# Reading a Binding Site: A Minibinder Against a Peptidoglycan-Recognition Protein

One arginine gives this site its character: a lone positive charge beside a tryptophan, amid loops and a helix that offer polar backbone. The target is peptidoglycan-recognition protein SC2 from Drosophila simulans, from a family that recognizes bacterial cell wall. The binder is an 86-residue minibinder. The structures and binding effects described here are all computed predictions; none has been measured.

Target sequence: VTIVSKSEWGGRSATSKTSLASYLSYAVIHHTAGNYCSTKAACITQLKNIQAYHMDSLGWADIGYNFLIGGDGNVYEGRGWNVMGAHATNWNSKSIGISFLGNYNTNTLTSAQITAAKGLLSDAVSRGQIVSGYILYGHRQVGSTECPGTNIWNEIRTWSNWKA

Starting binder sequence: MKIDYPNLSPEERNALFRAIARELGIEVQEGSHPVQVVIYIRNSSGGFVPKNRRPVEPEDAERIRAALEARLDPADVRVAVEPASL

The arginine is target Arg79, and the starting binder meets it with Glu30, which forms a salt bridge. Glu30 also packs on Trp60 and Ala86, and its side chain hydrogen-bonds to the backbone of Ala61. On the binder's first helix, Pro10 packs on Asp56 and Asn14 hydrogen-bonds to the backbone of Met55. On its second strand, Asn52 and Arg53 meet Asp56 and Ser57, and Pro55 packs on Leu58.

Each variant below is built from the reference, meaning the best design so far. The reference changes only when a variant is predicted to bind better.

## 1. R53E

Before I put R53E on the order sheet, tell me: does it hurt binding to the target?

Result: No, it is predicted to be essentially neutral, and the reference stays as it is. Binder residue 53 sits on the second strand, where its backbone bonds to the backbone of target Ser57. That link survives. Glu53 adds packing and a hydrogen bond to target Tyr53, yet no gain is predicted. The new contact may simply be worth little here.

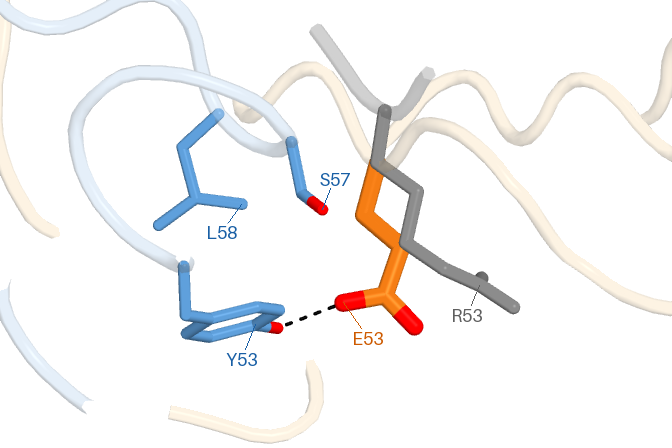
R53E in close-up, with the old side chain gray, the new one orange, and target residues Tyr53, Ser57 and Leu58 blue. Here and below, any dashes link polar atoms that lie close in one sampled model; a bond that most other predictions lack is treated as absent in the text.

## 2. Q29E and R53H

Is the pair Q29E and R53H harmful or helpful?

Result: Helpful, by prediction, and both replacements enter the reference. Gln29, in a binder loop, has no steady target contact. Glu29 packs on Thr89 and hydrogen-bonds to Asn92 and to the backbone of Asn90. On the strand, His53 keeps the backbone link to Ser57 and adds a side-chain hydrogen bond to the same residue. The new polar contacts probably contribute, but the pair doesn't show how the gain divides.

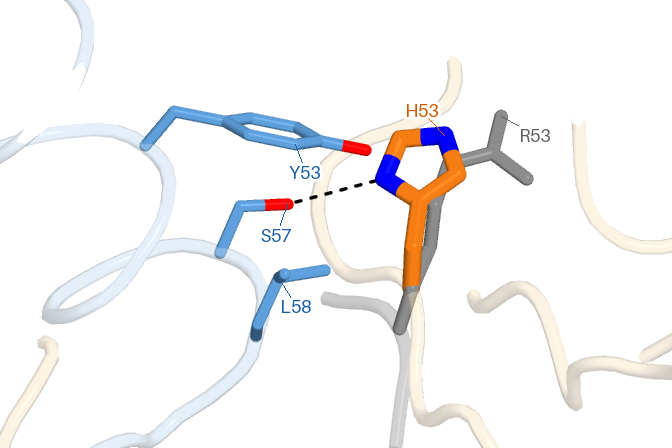
R53H in close-up, with target residues Tyr53, Ser57 and Leu58.

## 3. N52H and H53R

Is the variant with N52H and H53R likely to make the binder stickier toward the target?

Result: No, it is likely far less sticky, and the reference is kept. Asn52 hydrogen-bonds to the backbone of Asp56, and His53 holds Ser57. H53R restores the starting residue, while N52H puts a ring where a small amide was. The model gives no dependable placement for the variant, so its contacts can't be read, and the loss can't be assigned to either replacement.

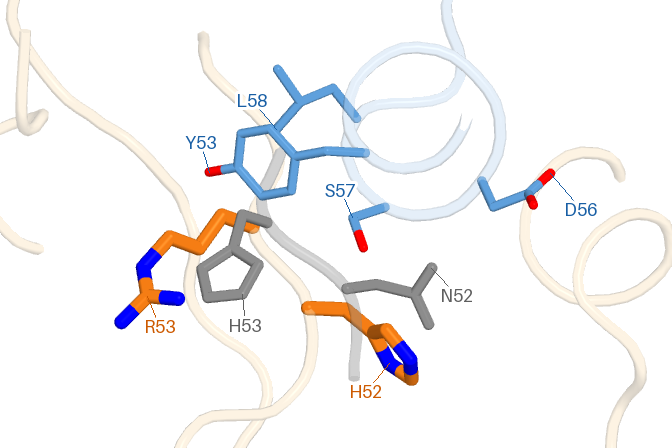
N52H and H53R in close-up, with target residues Tyr53, Asp56, Ser57 and Leu58.

## 4. P10Q and E29Q

I would be grateful to learn whether the variant with P10Q and E29Q is expected to keep, gain or lose binding to the target.

Result: It is expected to lose binding, by a wide margin, so neither replacement is carried forward. Pro10 packs on Asp56 from the first helix, and Glu29 holds Thr89, Asn90 and Asn92 from the loop. Gln29 is the starting residue, which made no steady contact there. The predicted complex is too uncertain to show what replaces these contacts, or which change matters more.

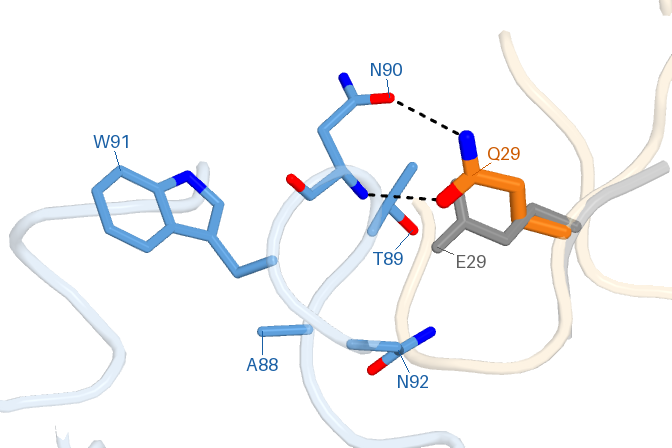
E29Q in close-up, with target residues Ala88, Thr89, Asn90, Trp91 and Asn92.

## 5. E29K and S32E

Before I put E29K and S32E on the order sheet, tell me: do they hurt binding to the target?

Result: Yes, binding is predicted to suffer, plainly though not drastically, and the reference stands. Lys29 makes none of Glu29's contacts with Thr89, Asn90 and Asn92. Nearby in the loop, residue 32 keeps its backbone hydrogen bond to Thr89, but Glu32 packs on His139 where Ser32 hydrogen-bonds to it. Reversing the charge at 29 is a likely contributor, though the pair leaves that unproven.

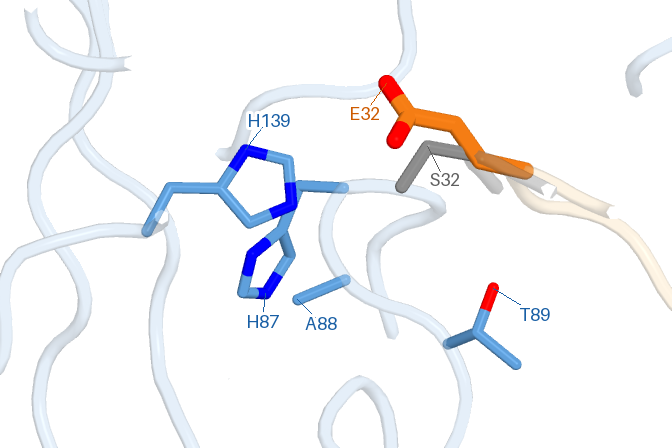
S32E in close-up, with target residues His87, Ala88, Thr89 and His139.

## 6. E30I

Is E30I harmful or helpful?

Result: Harmful, by prediction, and severely so; Glu30 stays in the reference. This is a single replacement, so the loss belongs to it alone. Glu30 pairs with Arg79, bonds to the backbone of Ala61, and packs on Trp60 and Ala86, while its own backbone bonds to Asn92. Isoleucine has neither the charge nor the polar group to stand in, which probably explains why no reliable complex is predicted.

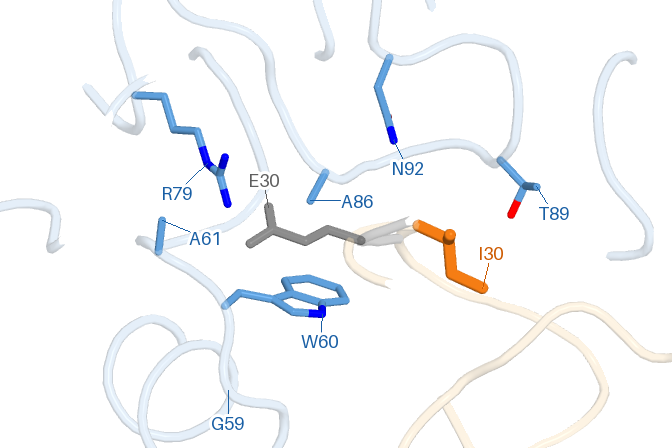
E30I in close-up, with target residues Gly59, Trp60, Ala61, Arg79, Ala86, Thr89 and Asn92.

## 7. E29Y and G31Y

Is the variant with E29Y and G31Y likely to make the binder stickier toward the target?

Result: No, it is likely much less sticky, and the reference is unchanged. Glu29 supplies the contacts with Thr89, Asn90 and Asn92. Gly31 only grazes Trp60, Ala86, His87 and Thr89. Glycine has no side chain, so a tyrosine there may be too bulky for the space. That is an inference: the variant has no trustworthy pose, and the two tyrosines aren't tested apart.

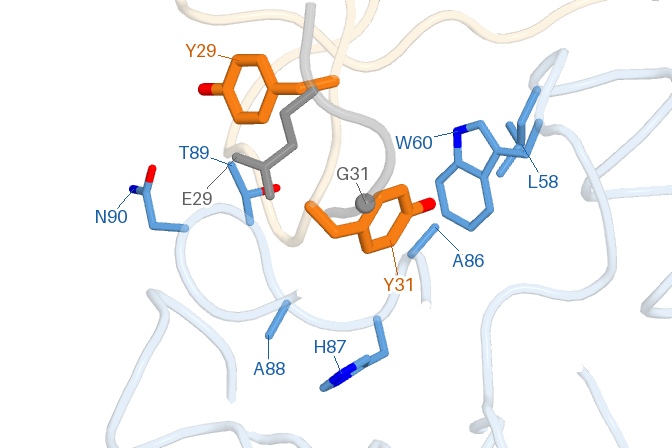
E29Y and G31Y, with the variant laid onto the earlier design's pose, near target residues Leu58, Trp60, Ala86, His87, Ala88, Thr89 and Asn90.

## 8. H33Y and N52Q

I would be grateful to learn whether the variant with H33Y and N52Q is expected to keep, gain or lose binding to the target.

Result: It is expected to gain binding, and both replacements join the reference. Tyr33, in the loop, packs on Thr89 just as His33 does. Gln52 keeps the hydrogen bond to the backbone of Asp56 and also packs on Ser57, perhaps because its side chain is longer than asparagine's. Elsewhere, Asn14 stops packing on Gly59. The separate effects of the two replacements remain unknown.

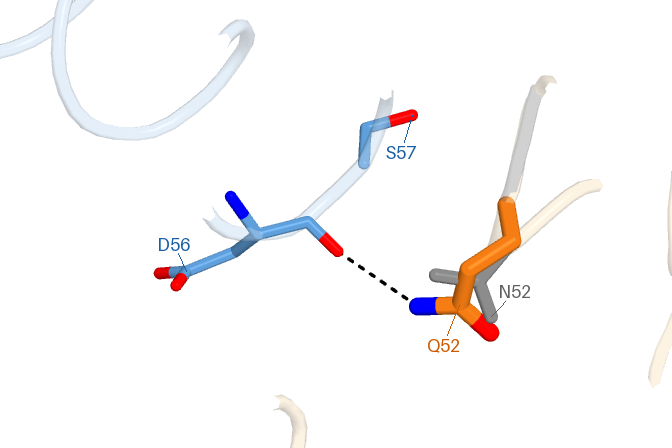
N52Q in close-up, with target residues Asp56 and Ser57.

## 9. L86H

Before I put L86H on the order sheet, tell me: does it hurt binding to the target?

Result: No, it is predicted to be essentially neutral, and Leu86 stays in the reference. Residue 86 is the binder's last. Leu86 packs on target Thr145, whereas His86 makes no steady contact. Losing that packing seems to cost little, which suggests that this contact at the chain's end carries little weight.

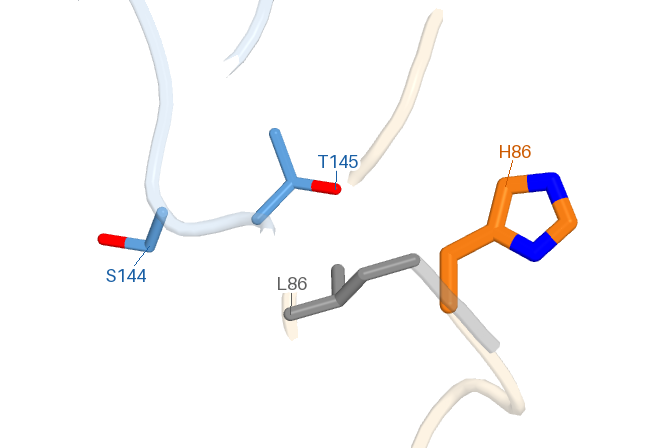
L86H in close-up, with target residues Ser144 and Thr145.

## 10. A21L and K51T

Is the pair A21L and K51T harmful or helpful?

Result: Helpful, by prediction, and both replacements are carried forward. The contacts don't say why. Residue 21, on the first helix, has no steady target contact as alanine or as leucine. Residue 51, on the second strand, comes only lightly near Ser57 as lysine or as threonine. The cause, and each replacement's share in it, stay open.

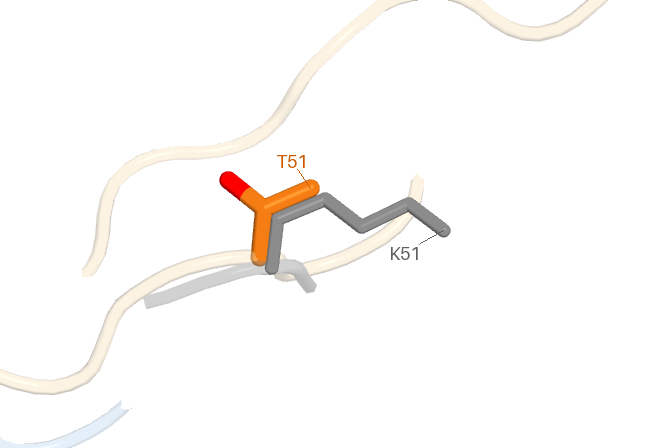
K51T in close-up; no target residue is close enough to be drawn.

## 11. L86H

Is L86H, now made in the updated reference, likely to make the binder stickier toward the target?

Result: Yes, it is likely stickier, and His86 enters the reference. The same replacement was predicted to be neutral in variant 9, before Leu21 and Thr51 were present. In this reference, residue 86 has no steady target contact either before or after the change. The interface therefore offers no explanation, and the benefit is best treated as dependent on the surrounding design.

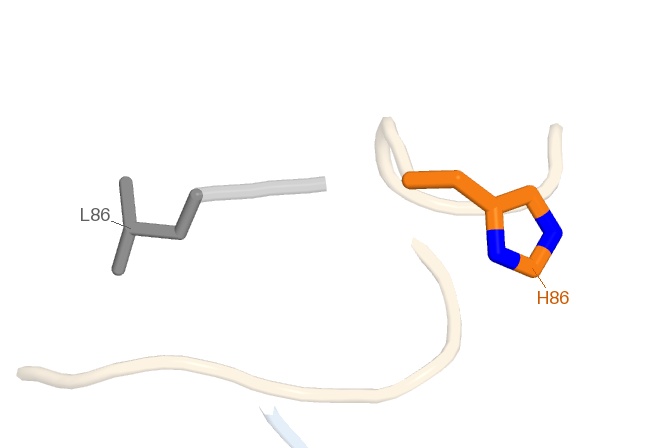
L86H in close-up, with the old binder laid onto the new pose; no target residue is close enough to be drawn.

## 12. E30Y and Q52H

I would be grateful to learn whether the variant with E30Y and Q52H is expected to keep, gain or lose binding to the target.

Result: It is expected to lose binding heavily, and the reference is kept. Tyrosine could in principle stack near Trp60, but it lacks the negative charge with which Glu30 pairs with Arg79. Gln52, meanwhile, bonds to the backbone of Asp56 and packs on Ser57. The loss of charge at 30 is a plausible cause, but the variant's pose is unreliable and Q52H may share the blame.

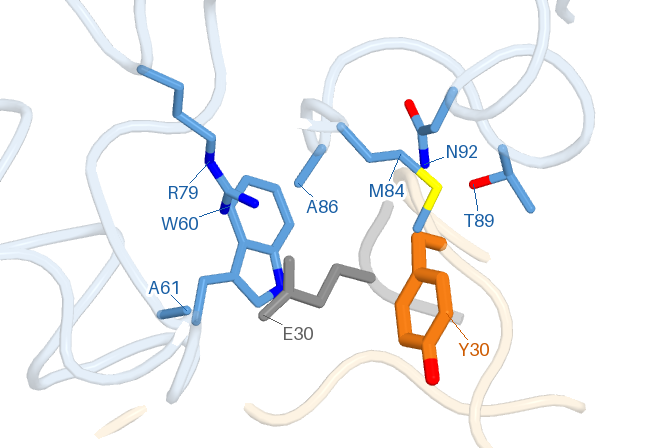
E30Y, with the variant laid onto the earlier design's pose, near target residues Trp60, Ala61, Arg79, Met84, Ala86, Thr89 and Asn92.

## 13. N14W and H53Y

Before I put N14W and H53Y on the order sheet, tell me: do they hurt binding to the target?

Result: Yes, binding is predicted to suffer badly, and neither replacement is kept. Asn14, on the first helix, hydrogen-bonds to the backbone of Met55. His53 bonds to Ser57 through both its side chain and its backbone. Tryptophan is far larger than asparagine and may not fit in its place, but with no dependable pose and two changes at once, that remains a guess.

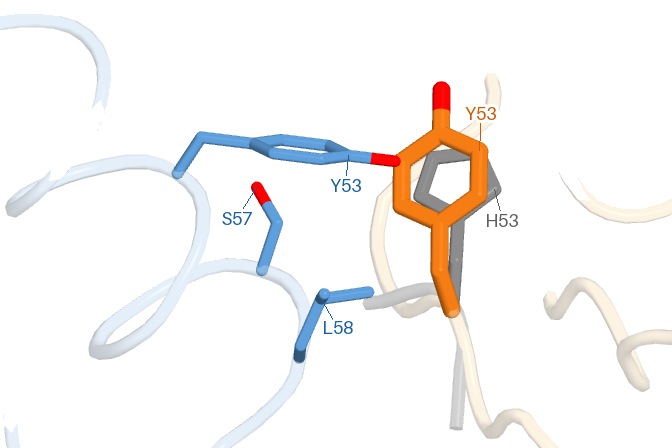
H53Y in close-up, with target residues Tyr53, Ser57 and Leu58.

## 14. E29K and Q52F

Is the pair E29K and Q52F harmful or helpful?

Result: Harmful, by prediction, and strongly; the reference stands. Glu29 is tied to Thr89, Asn90 and Asn92, and Gln52 to Asp56 and Ser57. Lysine reverses the charge at 29, and phenylalanine's side chain can't make the hydrogen bond that glutamine makes to the backbone of Asp56. Either change could plausibly do damage, but the model finds no firm complex from which to judge.

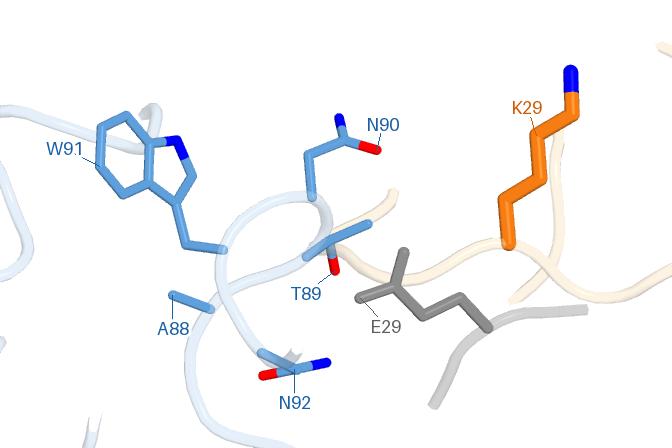
E29K, with the variant laid onto the earlier design's pose, near target residues Ala88, Thr89, Asn90, Trp91 and Asn92.

## 15. E29R and E30Q

Is the variant with E29R and E30Q likely to make the binder stickier toward the target?

Result: No, it is likely far less sticky, and both glutamates stay. Gln30 is close to Glu30 in size but carries no charge, so it can't form the salt bridge with Arg79. Arg29 puts a positive charge where Glu29 contacts Thr89, Asn90 and Asn92. Together the replacements remove two negative charges, a likely reason for the loss, although no confident complex is available to confirm it.

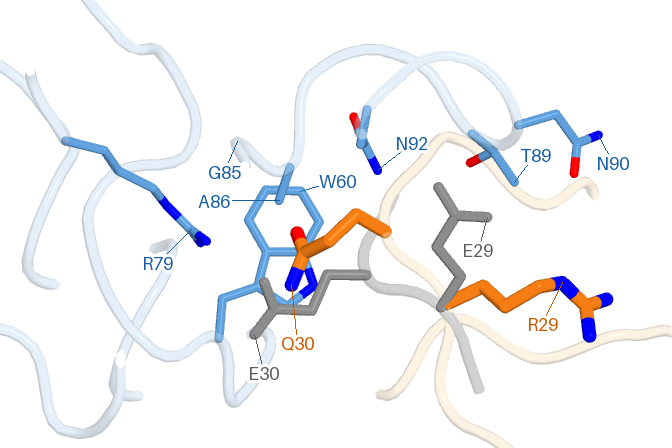
E29R and E30Q, with the variant laid onto the earlier design's pose, near target residues Trp60, Arg79, Gly85, Ala86, Thr89, Asn90 and Asn92.

## 16. E29D and Y33F

I would be grateful to learn whether the variant with E29D and Y33F is expected to keep, gain or lose binding to the target.

Result: It is expected to lose binding by a large margin, so the reference is unchanged. Here the contacts can be read. Phe33 still packs on Thr89, as Tyr33 does. Asp29 keeps the negative charge but loses every steady contact of Glu29, probably because its side chain is shorter. That points toward residue 29, though the loss of tyrosine's hydroxyl can't be excluded.

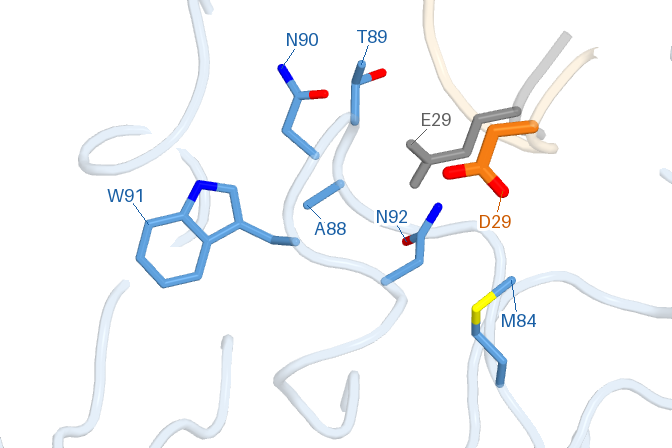
E29D in close-up, with target residues Met84, Ala88, Thr89, Asn90, Trp91 and Asn92.

## 17. S32K and H53S

Before I put S32K and H53S on the order sheet, tell me: do they hurt binding to the target?

Result: Yes, binding is predicted to suffer greatly, and the reference is retained. Lys32 keeps the backbone hydrogen bond to Thr89. Ser53 keeps only the backbone-to-backbone link with Ser57, losing the side-chain bond that His53 makes. Glu29 also stops packing on Thr89. Serine may be too small to reach as histidine does, but the pair doesn't isolate that effect.

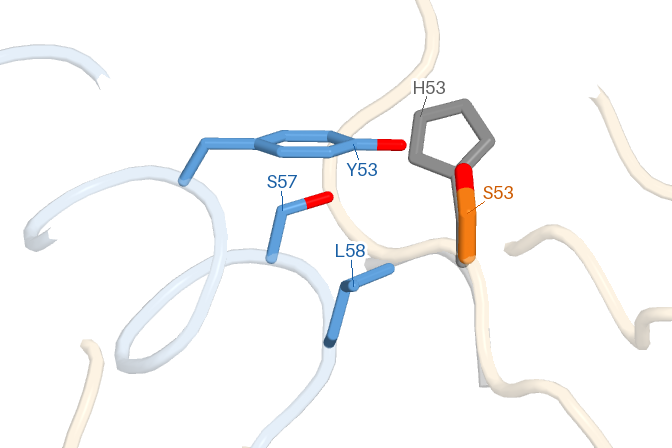
H53S in close-up, with target residues Tyr53, Ser57 and Leu58.

## 18. E29Q and H53L

Is the pair E29Q and H53L harmful or helpful?

Result: Harmful, by prediction, and by a wide margin; neither replacement is adopted. Gln29 again has no steady contact. Leu53 keeps the backbone-to-backbone link with Ser57, but its nonpolar side chain can't replace histidine's hydrogen bond. Tyr33 also loses its packing on Thr89, and Pro55 its packing on Leu58. The loss of polar contacts at two positions fits the result, without showing which counts more.

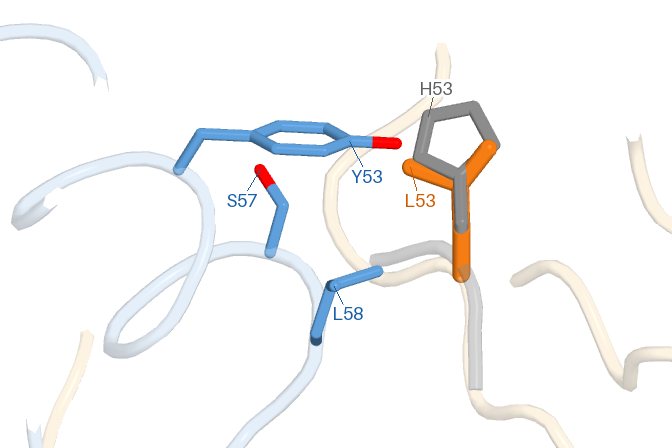
H53L in close-up, with target residues Tyr53, Ser57 and Leu58.

## The final design

The overall best is the reference left by variant 11. It carries A21L, Q29E, H33Y, K51T, N52Q, R53H and L86H, and is predicted to bind far better than the starting design.

Final binder sequence: MKIDYPNLSPEERNALFRAILRELGIEVEEGSYPVQVVIYIRNSSGGFVPTQHRPVEPEDAERIRAALEARLDPADVRVAVEPASH

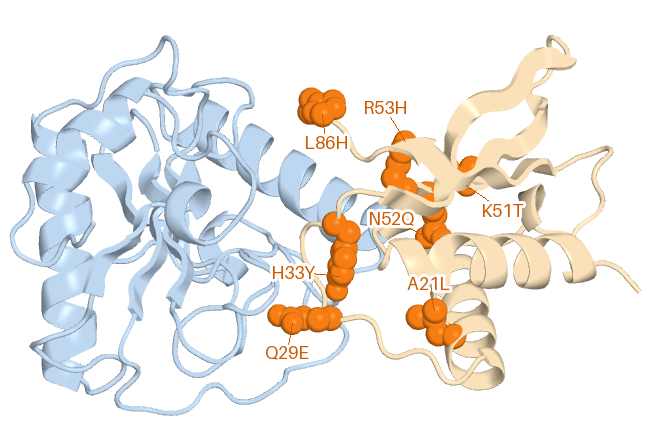
The whole final complex, with the target pale blue, the binder pale orange, and the side chains that differ from the start shown as orange spheres.

## What this target wants from a binder

The predictions favor a glutamate at binder position 30 above all. It answers Arg79 with a negative charge while reaching the Ala61 backbone and packing on Trp60. Isoleucine fails there on its own, and tyrosine and glutamine fail in pairs.

Position 29 also favors glutamate, which reaches Thr89, Asn90 and Asn92. Every variant that replaces it is predicted to be worse, whether with glutamine, lysine, arginine, tyrosine or the shorter aspartate, though always alongside a second change.

On the strand, position 53 favors histidine, whose side chain bonds to Ser57; the backbone link alone, which serine and leucine keep, doesn't appear to be enough. Position 52 favors a flexible amide that can reach the Asp56 backbone, with glutamine in the best design and histidine and phenylalanine in losing pairs. Both readings are tentative, since the changes came together.

Around these, the predictions support keeping Pro10 against Asp56, Asn14 on the Met55 backbone, a small serine at 32, and an aromatic ring at 33 beside Thr89. Pro55 and Arg54 meet Leu58 but were never varied. What to avoid is losing negative charge near Arg79, placing positive charge at 29, and probably adding bulk at Gly31. The gains linked to positions 21, 51 and 86 are a reminder that contacts alone don't account for every predicted improvement.